Mutating a nanobody against ferrous iron transport protein A

The starting design is a 123-residue nanobody modelled against ferrous iron transport protein A from the Terrabacteria group, where it lies across a helix and a neighbouring strand.

Target sequence: MILPIANTERDYVILEVAGTDKLRQYLASLGIIKGKSLRIMSQGKTGTIILVNETRLALNYDIAKLITIA

Starting nanobody: QVQLVESGGGLAKPGGSLRLSCVATGTSVRIAALGWYRQAPGKDRELVAEILPNGSINYADSVKGRFTISRDDAKNAVYLQMSDLKSEDTAVYYCNILTTHRRGGFLVLGEYWGQGTRVTVSS

Here is the predicted structure of the unmutated complex.
């Protein structure tokens, strides 16, 4: 499922990251790459807040929708 | 709040040169993925040059050897040196930055665009 529709306060494994090469490389540098885990802290109308690599990161919907998790 | 201000556009003759500048506030260009895009009248916005997160640089084929992207970490700026300008280079040029910035207890990831600077190349 894509990141913006997933339940909060759970850990997920990243299955796929879509988007341009620039965006995928930038996300990977933050720990958002296939096979890594993230935790969803909150979901809101302005985006998703995740915990990844000990960092809380806010992603708007246009970026968050590019991340597929399980 | 991330903001980008482009400057350096204007009128040039074929074969001429211009240097575009983009000054960033609210984030560091050192930690960002950086790009210059352009949009000619009636066309889609296209990539001109970019600095990828790993430091590698890509150019559109149409500008290779004529344009150079660079950054100045001290001035927190991104530049596009344009040489051997052609009429087909006429467009509005946009600075693009993909970056994070701190807000409260978290980082915000965003893609940001400047307002654009016009370049006109005519005989």
């Amino acid at each position: 499922m894509i990141l913006p529709i997933a339940n909060t306060e759970r850990d997920y494994v990243i299955l796929e990251v879509a988007g341009t090469d620039k965006l995928r490389q930038y996300l990977a540098s933050l720990g958002i790459i296939k096979g890594k885990s993230l935790r969803i802290m909150s979901q809101g109308k302005t985006g998703t807040i995740i915990l990844v690599n000990e960092t809380r990161l806010a992603l708007n919907y246009d970026i968050a929708k590019l991340i597929t998790i399980a | 709040q991330v903001q980008l201000v482009e400057s350096g556009g204007g009128l040039a003759k074929p074969g001429g040169s211009l240097r575009l500048s983009c000054v960033a506030t609210g984030t560091s260009v050192r930690i960002a993925a950086l790009g210059w895009y352009r949009q000619a009248p009636g066309k889609d916005r296209e990539l001109v040059a970019e600095i990828l997160p790993n430091g590698s640089i890509n150019y559109a084929d149409s500008v290779k050897g004529r344009f150079t992207i660079s950054r100045d970490d001290a001035k927190n700026a991104v530049y596009l040196q344009m040489s051997d300008l052609k009429s087909e280079d006429t467009a509005v040029y946009y600075c693009n930055i993909l970056t994070t910035h701190r807000r409260g207890g978290f980082l915000v990831l965003g893609e940001y665009w400047g307002q654009g600077t016009r370049v006109t190349v005519s005989s």

Numbering is sequential along each chain, without an antibody scheme. All three CDR loops of the nanobody meet the target helix carrying K22, Q25 and Y26. CDR3 also pairs backbone to backbone with the target strand at R56 and A58. All structures here are computed, and each change in binding reflects how a structure prediction model rates the mutant's interface, with nothing measured. Every mutation is made in the running best, initially the starting nanobody.

1. What comes of P to L at position 53 with T to G at position 100? P53 rests on target Q25 and Y26, while T100 contacts Y26 and hydrogen-bonds to it through the backbone. Predicted binding is about the same, so the starting design stays. L53 has no stable partner and G100 only grazes Y26, but new contacts, including binder L107 with target L30 and L57, may compensate.

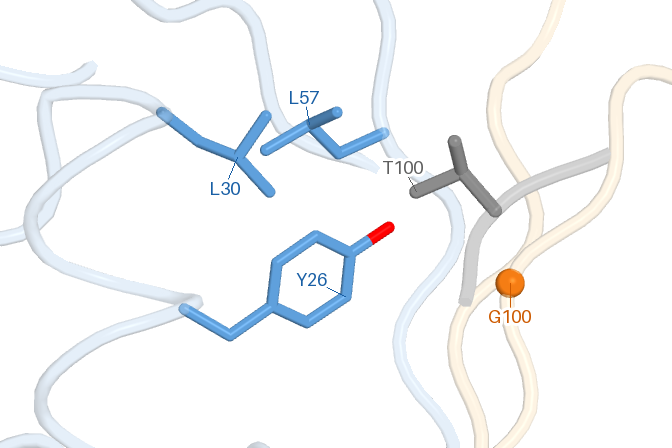
T to G at position 100 near target Y26, L30 and L57, with the old side chain gray, the new orange and the target blue. Dashes in these pictures mark polar contacts in a single prediction; the text follows the consensus of the predictions, so the two can differ.

2. How does the nanobody take L to F at position 109 and E to F at position 111? L109 nestles among target Y26, L59 and I63 and pairs with the A58 backbone, while E111 forms a salt bridge with target K22. The calculation strongly disfavors this mutant. It cannot be placed reliably on the target; a ring may be too bulky for the leucine's site, though either mutation could be responsible.

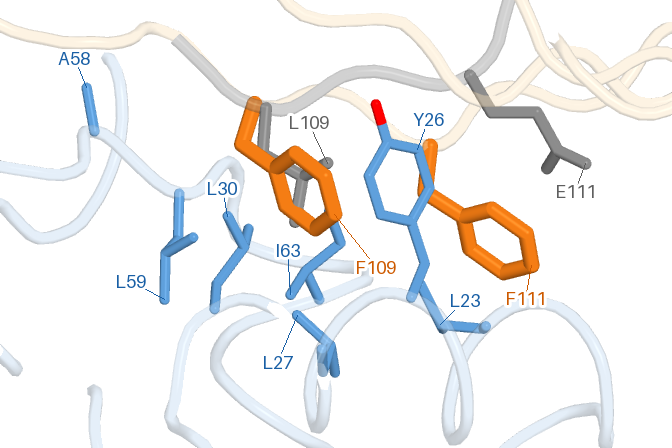
L to F at position 109 and E to F at position 111, with target residues including Y26, L59 and I63.

3. What is the effect of I to F at position 31 plus N to Q at position 54? The I31 backbone hydrogen-bonds to target Y26, and N54 brushes target Q25. Predicted binding is weaker. Neither new residue holds a contact, and binder L52 leaves target K22, suggesting that the larger side chains unsettle the loops.

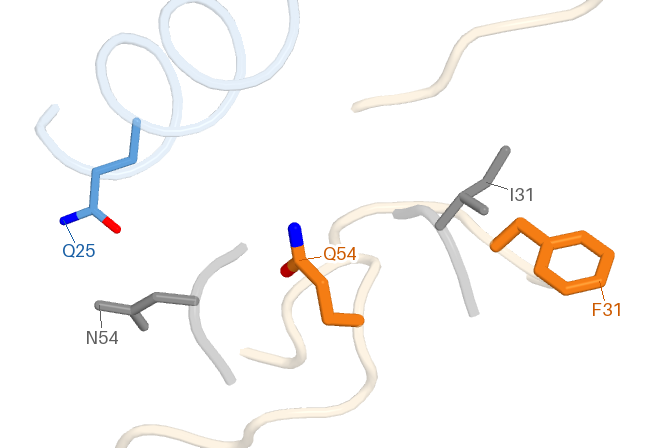
I to F at position 31 and N to Q at position 54, with target Q25.

4. What follows from L to G at position 98 alone? The leucine lies against target K22, L23 and Y26. This mutation is predicted to diminish binding greatly. No dependable pose emerges, probably because glycine strips nonpolar cover from the helix and loosens the base of CDR3.

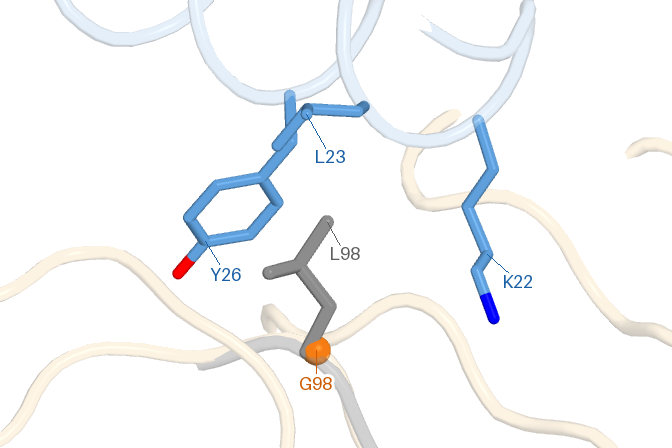
L to G at position 98, beside target K22, L23 and Y26.

5. What about L to I at position 98 with T to V at position 100? L98 covers target K22, L23 and Y26, and T100 meets Y26 through packing and a backbone hydrogen bond. Predicted binding is stronger, and this mutant becomes the running best. I98 keeps the leucine's partners and V100 keeps the backbone bond, although binder E111 loses its salt bridge to K22. Nonpolar, beta-branched residues may suit this stretch of CDR3, but neither mutation can be credited alone.

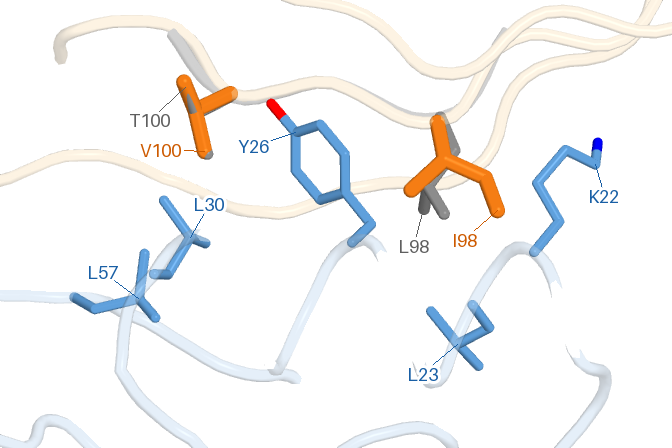
L to I at position 98 and T to V at position 100, with target K22, L23, Y26, L30 and L57.

6. Does L to A at position 34 matter, where the leucine hardly reaches target K22? The calculation sees little difference, and the mutation is not kept. Binder I31 and V100 lose their backbone bonds to target Y26, while A32 settles against Y26 and Y37 hydrogen-bonds to K22. These and other shifts may roughly cancel.

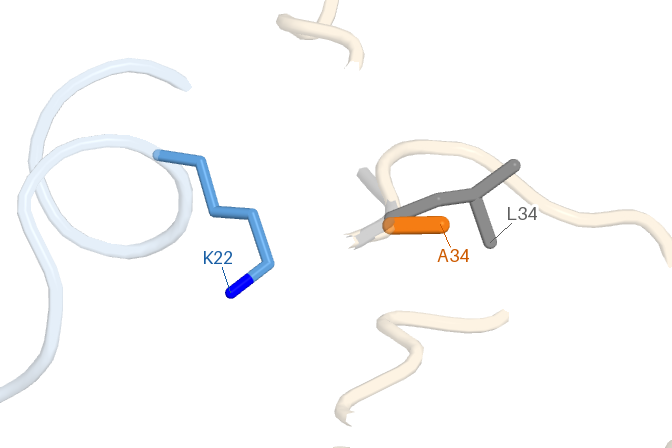
L to A at position 34, near target K22.

7. How does G to H at position 35 fare, with the glycine just within reach of target K22? Predicted binding is much weaker. The nanobody shifts, gaining a salt bridge from its E50 to K22 but losing the packing of its A33 and L52 on that lysine and the I31 bond to target Y26. Histidine itself scarcely contacts K22, and its bulk probably fits poorly here.

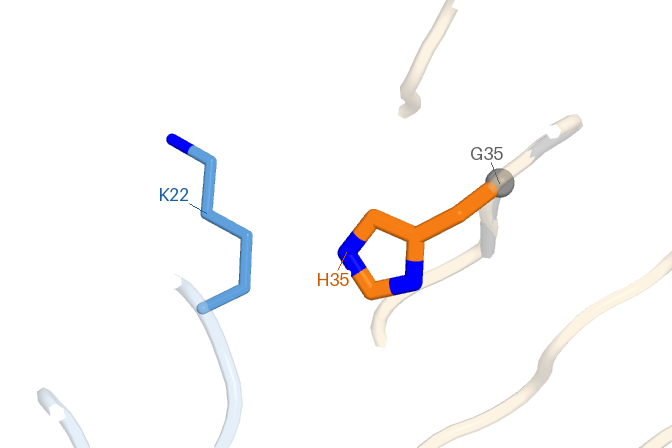
G to H at position 35, near target K22.

8. What happens with L to F at position 52 and L to G at position 109? L52 leans on target K22 and Q25, and L109 sits among target Y26, L27, L59 and I63. The pair is heavily disfavored by the calculation. No trustworthy pose is found. Emptying the hydrophobic site around L109 is a plausible cause, although the ring at 52 may contribute.

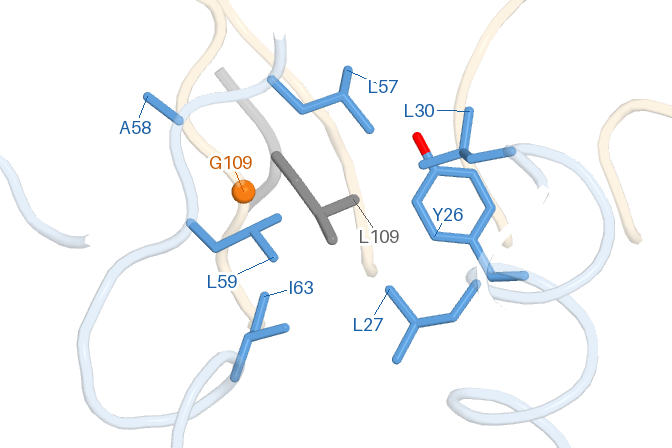
L to G at position 109, with target residues including Y26, L27, L59 and I63.

9. What results from I to L at position 31 with L to N at position 52? I31 makes its backbone bond to target Y26, and L52 covers target K22 and Q25. These mutations are predicted to diminish binding. N52 hydrogen-bonds to K22, but binder N96 stops doing so, L31 holds no contact, and P53 leaves Q25 and Y26. The new contacts apparently fail to repay these losses.

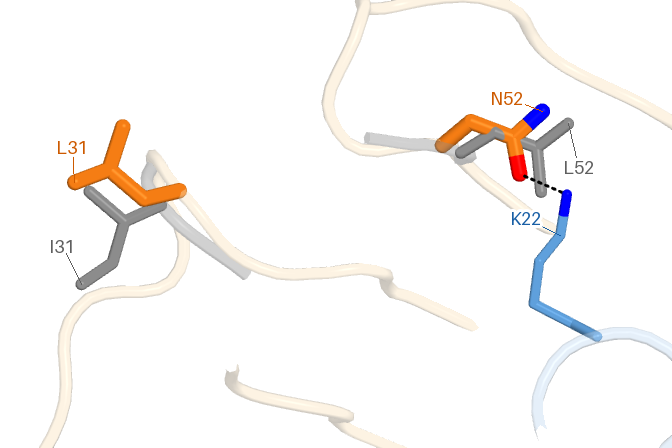
L to N at position 52 and I to L at position 31, with target K22.

10. How do F to W at position 106 and V to F at position 108 affect the interface? F106 lies over target I49, R56 and A58, while V108 skims A58. Predicted binding is weaker. W106 retains I49 and R56, and F108 takes over the packing on A58. With so similar a footprint, the contacts do not explain the decline.

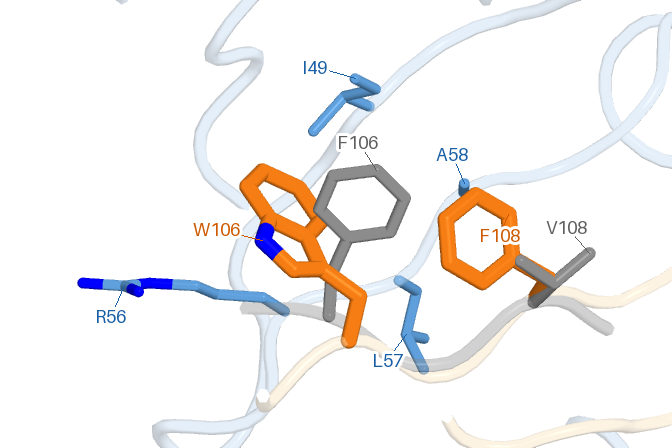
F to W at position 106 and V to F at position 108, with target I49, R56, L57 and A58.

11. What do I to V at position 31 and N to Y at position 96 bring? I31 bonds through its backbone to target Y26, and N96 hydrogen-bonds to target K22. Predicted binding is far weaker. V31 preserves the backbone bond, whereas Y96 merely presses against K22. Replacing a compact polar partner of the lysine with a large ring is the likelier cause, though it is not tested alone.

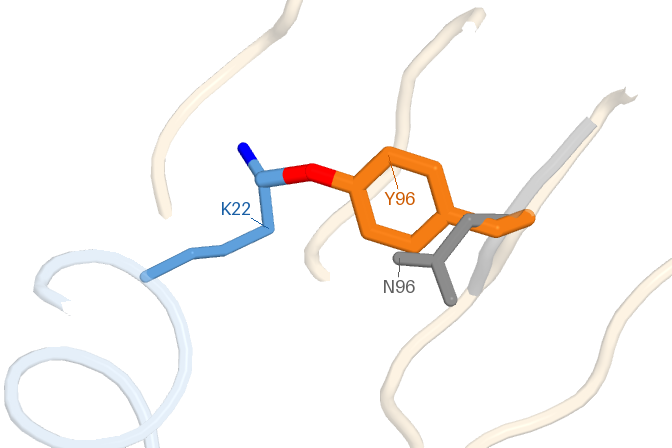
N to Y at position 96, beside target K22.

12. How does the calculation treat L to I at both positions 34 and 52? L34 is at the fringe of target K22, and L52 contacts both K22 and Q25. It disfavors the mutant. I34 remains marginal, while I52 loses K22 and only brushes Q25, so leucine's shape may reach the helix better from position 52.

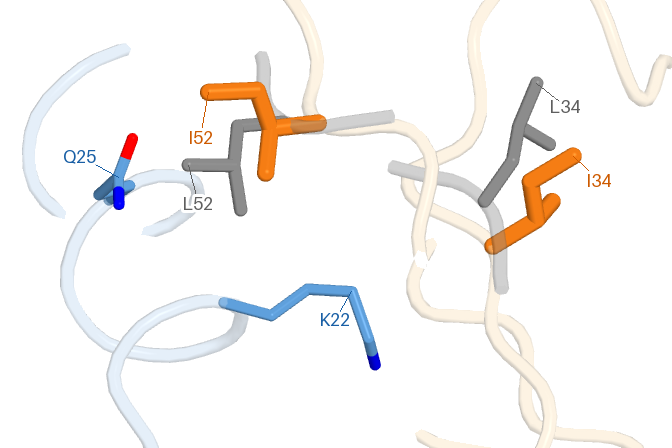
L to I at positions 52 and 34, with target K22 and Q25.

13. What does A to S at position 32 do, where alanine makes only glancing contact with target Y26? The mutation is predicted to boost binding and joins the running best. S32 is just as peripheral, but binder Y37, in the framework, now hydrogen-bonds to target K22. The benefit may be indirect, through a small adjustment in how the nanobody sits.

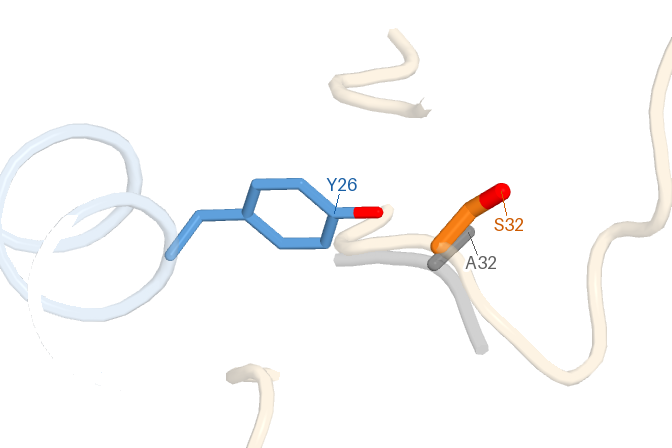
A to S at position 32, near target Y26.

14. What is the result of G to E at position 105, where glycine grazes target R56? Predicted binding is essentially unchanged, so glycine stays. Despite their opposite charges, E105 hardly meets R56, and no salt bridge appears.

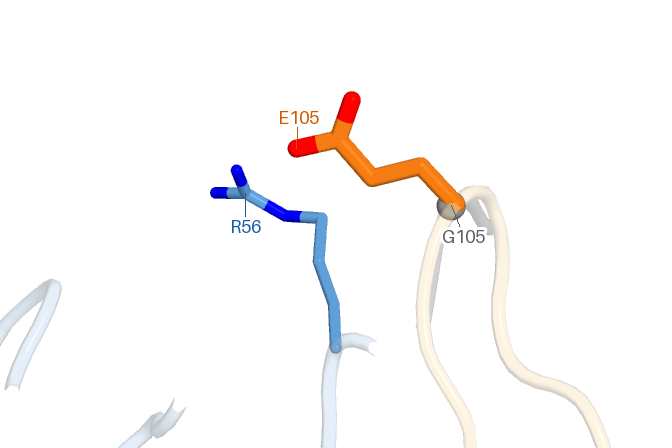
G to E at position 105, near target R56.

15. Where do L to V at position 34 and G to T at position 35 lead? Both original residues lie at the edge of target K22. This mutant is disfavored by the calculation. T35 hydrogen-bonds to K22, but V34 has no lasting contact and binder P53 leaves target Q25. As with histidine, a side chain at 35 may cost more than it adds, though valine could share the blame.

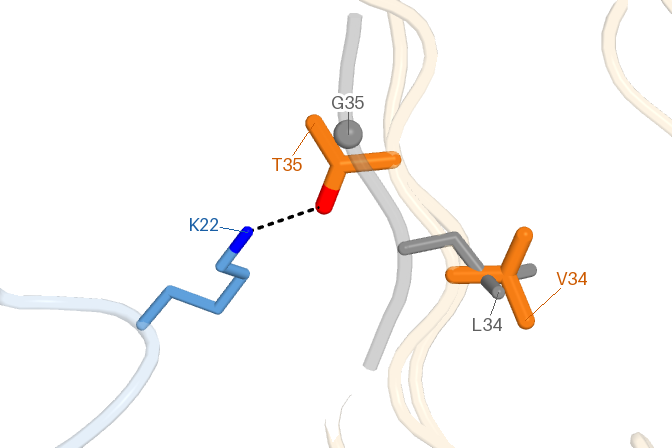
G to T at position 35 and L to V at position 34, with target K22.

16. How do P to I at position 53 and G to D at position 105 play out? P53 rests on target Q25 and Y26, and G105 skims target R56. Predicted binding is stronger, making this the running best. I53 keeps both partners and extends to target S29, while D105 remains at the margin of R56. Broader cover of the helix is a plausible reason, but the aspartate's share cannot be separated.

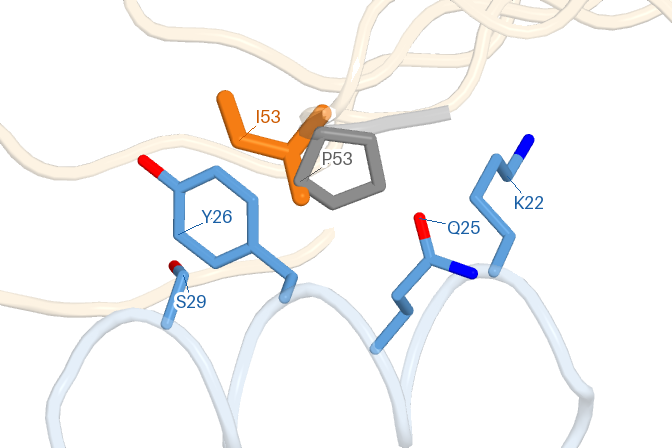
P to I at position 53, with target K22, Q25, Y26 and S29.

This last mutant is the best overall, with predicted binding far stronger than at the start and a confidently modelled interface. It carries A to S at position 32, P to I at 53, L to I at 98, T to V at 100 and G to D at 105.

Final nanobody: QVQLVESGGGLAKPGGSLRLSCVATGTSVRISALGWYRQAPGKDRELVAEILINGSINYADSVKGRFTISRDDAKNAVYLQMSDLKSEDTAVYYCNIITVHRRGDFLVLGEYWGQGTRVTVSS

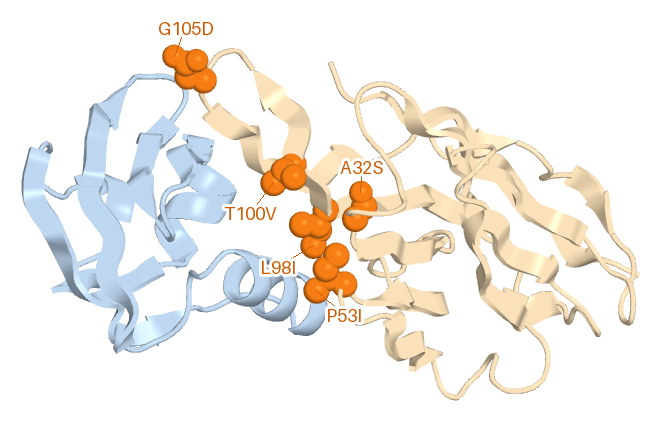
The whole final complex, with the target pale blue, the nanobody pale orange and the side chains that differ from the start as orange spheres.

On the target's helix, the predictions favor surrounding K22 with both kinds of chemistry: binder A33, L52 and I98 offer nonpolar packing, while N96 and Y37 supply hydrogen bonds. A salt bridge to this lysine appears unnecessary. Target Y26 takes backbone bonds from binder I31 and V100 and packing from I53, I98 and L109, so medium-sized aliphatic residues suit this area, with a small serine nearby at 32.

Along the target's strand, the predictions favor keeping binder L107 and L109 paired with the backbone of R56 and A58. Binder F106 lays a ring over target I49, R56 and A58, and L109 fills the hydrophobic site formed by target Y26, L27, L30, L57, L59 and I63.

The clearest things to avoid in the binder are glycine at 98 and histidine at 35. Paired mutations also argue, less directly, against replacing L52 or L109, putting a large ring at 96, or enlarging 106 and 108 together. An added polar contact does not by itself improve predicted binding, especially when packing on the helix is lost in exchange.